Nanobody variants against a putative DNA-binding protein of the MmcQ/YjbR family

The target is a putative DNA-binding protein of the MmcQ/YjbR family, from Alphaproteobacteria. The site considered here is a surface of helices and neighbouring loops that mixes hydrophobic, polar and charged side chains.

Target sequence: MRYAEIERFCLSLPATSSVVQWGGVHVFKVGGKMFALLSPMEERPQTLAFKVSDDSFHILTQQDGIAPAPYLAKSHWIQLDKLDLMGAKELKAYLTRAHGLIAAGLSKKKRAELGLAL

The binder is a nanobody (VHH) of 124 residues, with this starting sequence: EVQLVESGGGVVQPGRSLRLSCAASGFSISDDTVHWVRQAPGKGLEWIGNINDDGSTNYNPSLKSLVTISRDDSTNTLYLQMNSLRAEDTAIYYCAKLNFDPPGVYSGSPPWYWGKGTLVTVSS

Residues are numbered sequentially along each chain, not by an antibody scheme. All structures and effects on binding described here are computed rather than measured.

In the starting model, the nanobody's framework residues L45, W47, N60, P61 and W114 lie along the target from H58 to D64, and W112 of CDR3 meets target S56 and I59 nearby. Binder L98, N99 and F100, also in CDR3, face the target helix that carries K89, E90, A93, Y94 and R97. D32 of CDR1 forms a salt bridge with target K89, and Y106 of CDR3 reaches the target's last residue, L118. Each variant is compared with the template, meaning the best design so far, which at first is the starting design.

Variant 1. S109Q lengthens a polar side chain in CDR3, and computed binding stays about the same. Neither serine nor glutamine makes a lasting contact with the target, which probably explains the tolerance. Elsewhere, binder Y106 gains a hydrogen bond to target H99, and binder P111 and W112 settle against target S53 and S56 respectively, without a net benefit. The mutation is not kept.

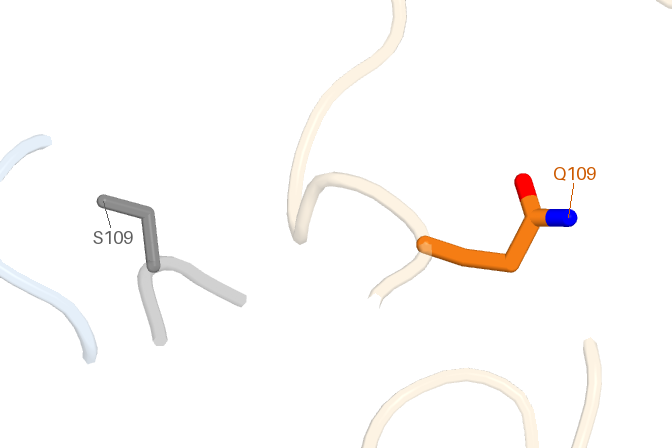
Close-up of S109Q with the old binder laid onto the new pose, the old side chain in gray and the new one in orange; target residues are blue in these close-ups, but none is near enough to be drawn here. In every panel, a dashed line is a polar contact in that particular model; the text counts only contacts that most of the models share.

Variant 2. With Y106T in CDR3, predicted affinity is essentially unchanged. The tyrosine ring rests against target L118, a contact that the much shorter threonine might struggle to reach. The variant cannot be placed reliably on the target, however, so its contacts are unknown and cannot explain the result. The template keeps Y106.

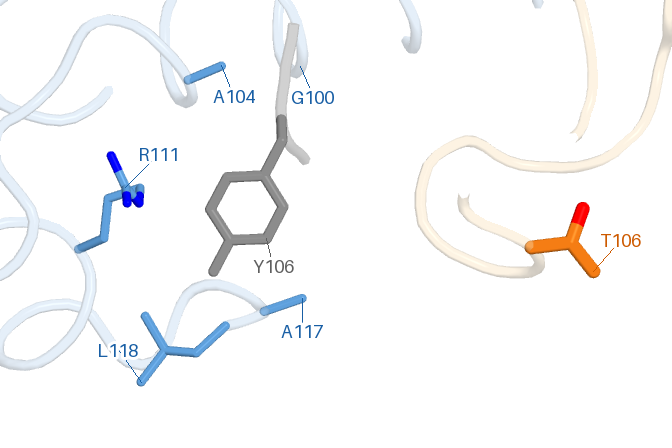
Y106T, with the variant laid onto the earlier design's pose, near target G100, A104, R111, A117 and L118.

Variant 3. N58K, in CDR2, is predicted to strengthen binding. The asparagine has no stable partner on the target, whereas the lysine forms a hydrogen bond to the backbone of target L85, in a loop. The likely reason is reach: lysine carries a hydrogen-bond donor at the end of a long, flexible chain and can bring it to a backbone carbonyl too distant for asparagine. This variant becomes the template.

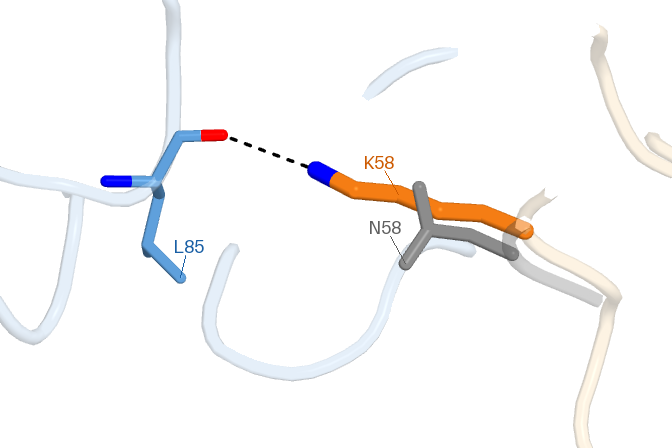
N58K beside target L85.

Variant 4. V105L enlarges a hydrophobic residue in CDR3 and has little predicted effect. Valine only grazes target G100 and L101, while leucine sits more firmly against G100. A glycine leaves room on the face of a helix for an incoming side chain, but filling that room appears to add little here. V105 stays.

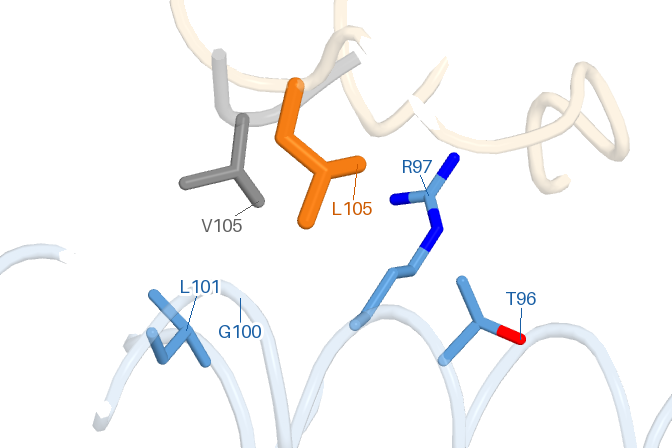
V105L with target T96, R97, G100 and L101.

Variant 5. Computed binding goes down with W112V, near the end of CDR3. The tryptophan hydrogen-bonds to target S56 and lies against both S56 and I59, whereas valine touches target D55 instead. Other contacts rearrange. Binder H35, N99 and P111 gain contacts with target I59, R97 and S53 respectively, but binder D32 loses its salt bridge, and binder L98 and F100 part from target R97 and E90. The loss plausibly arises because valine offers neither the broad ring nor the NH donor of tryptophan. The template retains W112.

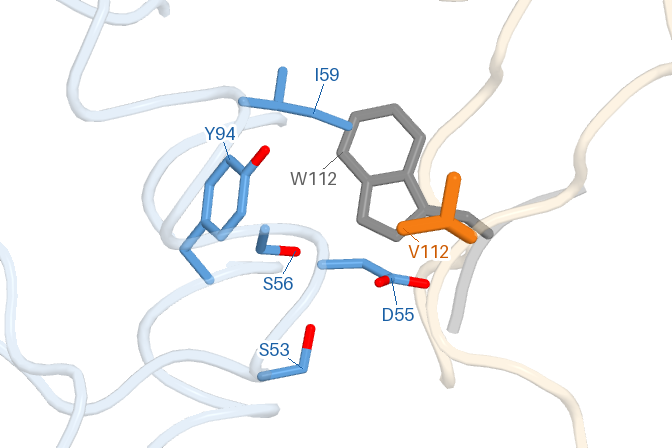
W112V among target S53, D55, S56, I59 and Y94.

Variant 6. For K58V in CDR2, the predicted effect is negative. Valine is short and has no side-chain donor, so it cannot reproduce the lysine's hydrogen bond to the backbone of target L85. That explanation rests on chemistry alone, because the modelling yields no dependable pose for this variant. K58 remains.

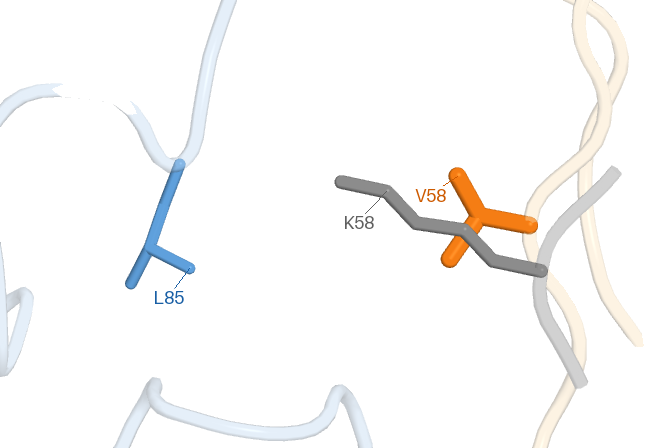
K58V beside target L85.

Variant 7. K58W puts a large aromatic residue at the same CDR2 position, and predicted affinity is lower than the template's. Tryptophan leans on target Q63 and L85 without making the backbone hydrogen bond, and the nanobody shifts on the target. Binder T33 and H35 now engage target E90, and binder L45 gains a backbone hydrogen bond to target H58, while binder L98 and P111 both lose contact with target R97. Taken with asparagine and valine, this suggests that the position needs a slender donor with long reach, perhaps also a positive charge, and that bulk is no substitute. The lysine is retained.

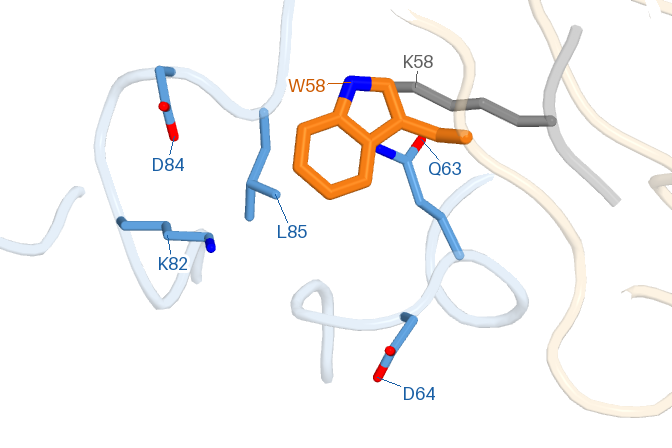
K58W with target Q63, D64, K82, D84 and L85.

Variant 8. D32T removes a negative charge from CDR1 and leaves computed binding about level. The salt bridge to target K89 disappears and threonine finds no regular partner, although binder N99 gains a backbone hydrogen bond to target R97. That bond may compensate, or the salt bridge may be worth little, as is common where water competes for both charges. The mutation is not carried forward.

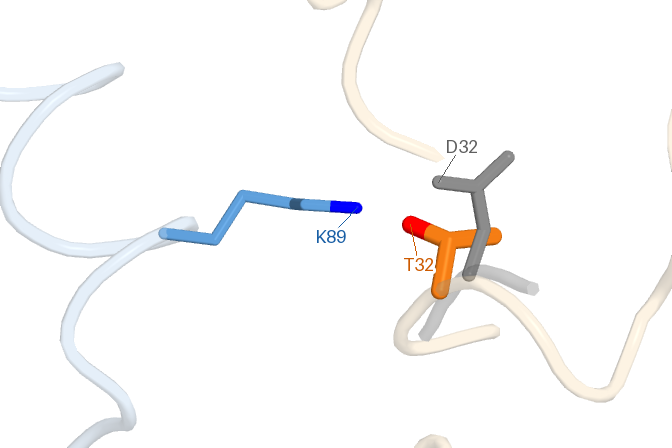
D32T beside target K89.

Variant 9. The predicted effect of L98I, near the start of CDR3, is neutral. Leucine nestles against target Y94 and R97, and isoleucine keeps only the Y94 contact. Further along the loop, binder P102 comes to touch target T96 and binder V105 meets target R97. A hydrophobic side chain of the same size but different branching thus seems acceptable, with the loop adjusting around it. The template keeps L98.

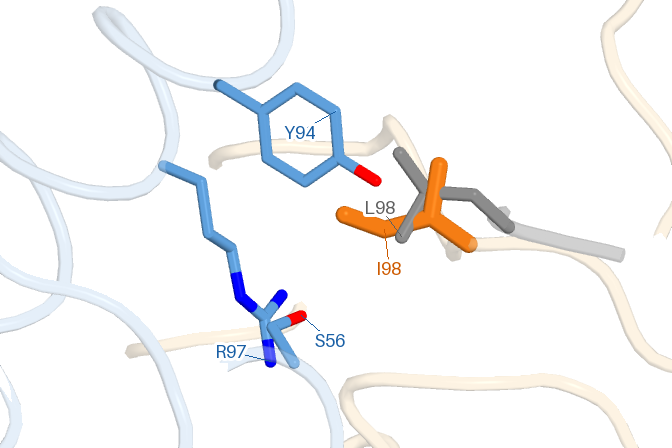
L98I with target S56, Y94 and R97.

Variant 10. L98G removes that CDR3 side chain altogether and is predicted to weaken binding greatly. The variant has no trustworthy pose, so the cause has to be inferred. Glycine has nothing to put against target Y94 and R97, and its flexible backbone may also loosen the base of the loop. Since isoleucine is tolerated, hydrophobic bulk looks like the important property here. The template is unchanged.

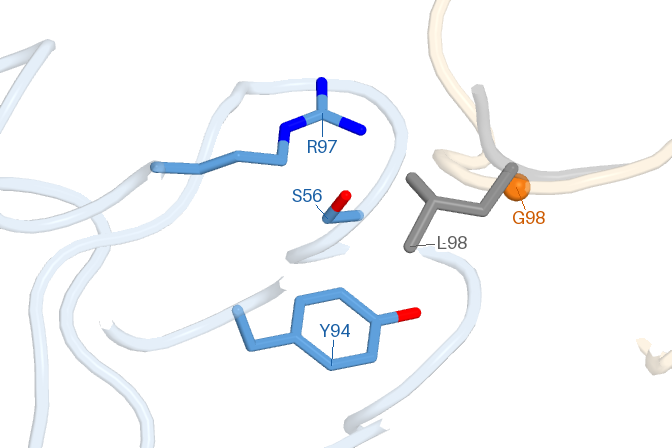
L98G, with the variant laid onto the earlier design's pose, near target S56, Y94 and R97.

Variant 11. F100T exchanges an aromatic CDR3 residue for a small polar one, and computed binding goes up. Phenylalanine spreads over target K89, E90 and A93, while threonine touches only A93. Target R97 also loses its packing with binder L98 and its backbone hydrogen bond with binder P111, so added contacts do not account for the gain. One possibility is that a large nonpolar ring is a poor neighbour for the charged K89 and E90, whereas threonine meets the small alanine and leaves those charges open to water. This variant, carrying N58K and F100T, becomes the template.

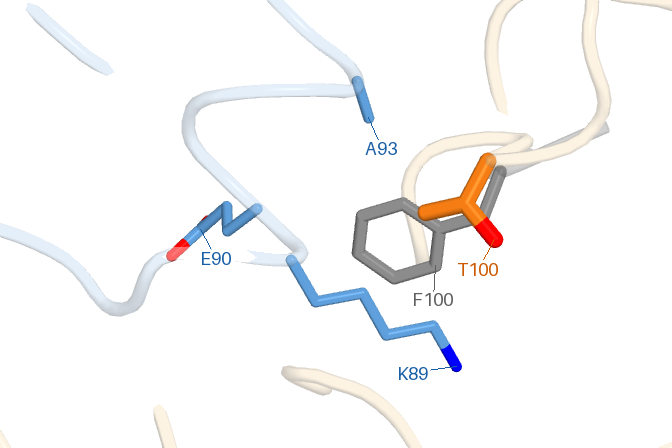
F100T with target K89, E90 and A93.

Variant 12. Predicted affinity hardly moves with D31G in CDR1. Both aspartate and glycine make a backbone hydrogen bond to target K89. An interaction made through the main chain can survive the loss of a side chain, which is probably why the mutation matters so little. D31 stays in the template.

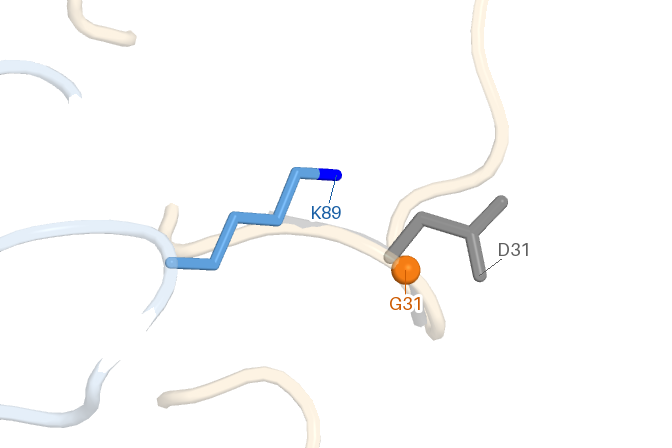
D31G beside target K89.

Variant 13. S107Y adds an aromatic ring to CDR3, with no appreciable change in computed binding. Serine makes no consistent contact, while tyrosine reaches target G100 and L118. As with V105L, extra packing on this part of the target brings no clear benefit, perhaps because the surface near the end of its chain is exposed or mobile. The mutation is not kept.

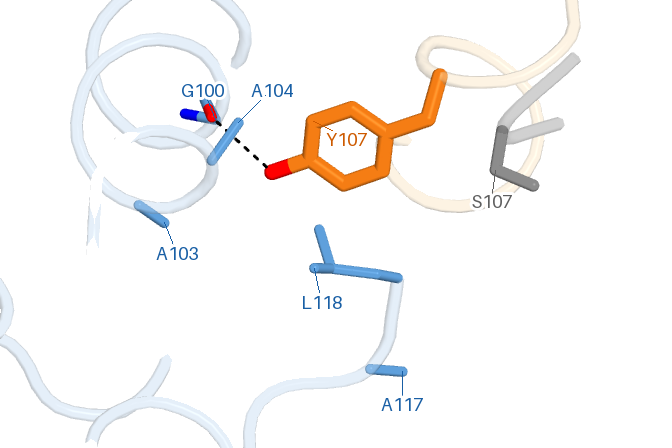
S107Y among target G100, A103, A104, A117 and L118.

Variant 14. With P103R, in the middle of CDR3, predicted affinity is higher. Proline rests on target T96, but arginine holds no persistent contact with the target, so the contacts do not explain the improvement. Removing proline's backbone constraint could let the loop sit more comfortably, or the added positive charge could act at a distance, but both ideas are conjecture. P103R joins N58K and F100T in the template.

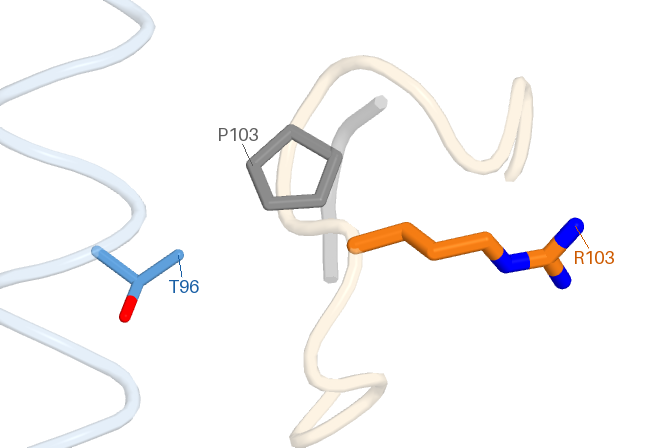
P103R beside target T96.

Variant 15. T100F returns phenylalanine to this CDR3 position, and computed binding falls. The ring again covers target K89 and E90 in addition to A93, which is threonine's only contact, and binder V105 gains a contact with target R97. The result agrees with variant 11: threonine is preferred whether binder position 103 holds proline or arginine. It also fits the inference that the ring suits this charged stretch of helix poorly. The template keeps T100.

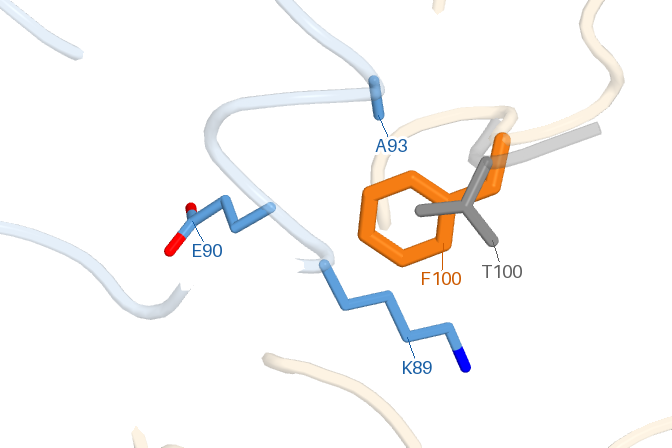
T100F with target K89, E90 and A93.

The best design overall is variant 14, which differs from the start by N58K, F100T and P103R. Its predicted binding is far stronger than that of the starting design, and its interface is modelled with moderate confidence.

Final sequence: EVQLVESGGGVVQPGRSLRLSCAASGFSISDDTVHWVRQAPGKGLEWIGNINDDGSTKYNPSLKSLVTISRDDSTNTLYLQMNSLRAEDTAIYYCAKLNTDPRGVYSGSPPWYWGKGTLVTVSS

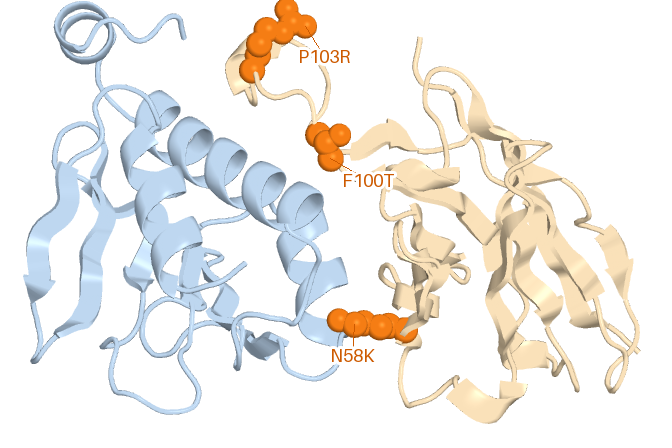
The whole final complex, with the target in pale blue, the binder in pale orange and the side chains that differ from the start as orange spheres.

Against this target, the predictions favor a binder with substantial hydrophobic side chains at both ends of CDR3. Position 98 needs aliphatic bulk against target Y94, with leucine and isoleucine serving about equally. Position 112 does better with tryptophan, which combines packing on target S56 and I59 with a hydrogen bond, than with valine. Framework residues L45, W47, N60 and W114 meet the patch around target I59 and Q62 in both the starting and final models, although no variant tests their contribution.

The predictions also favor lysine at binder position 58, where it reaches the backbone of target L85, and the small, polar threonine at position 100, next to target A93. At binder position 103 they prefer arginine to proline, for reasons the contacts leave open. Computed binding responds little to removing either of the CDR1 aspartates at 31 and 32, or to the mutations tried at binder positions 105, 106, 107 and 109, even when these add contacts. The choices to avoid, as modelled, are glycine at binder position 98 above all, along with valine at 112, valine or tryptophan in place of the lysine at 58, and phenylalanine at 100 beside the target's K89 and E90.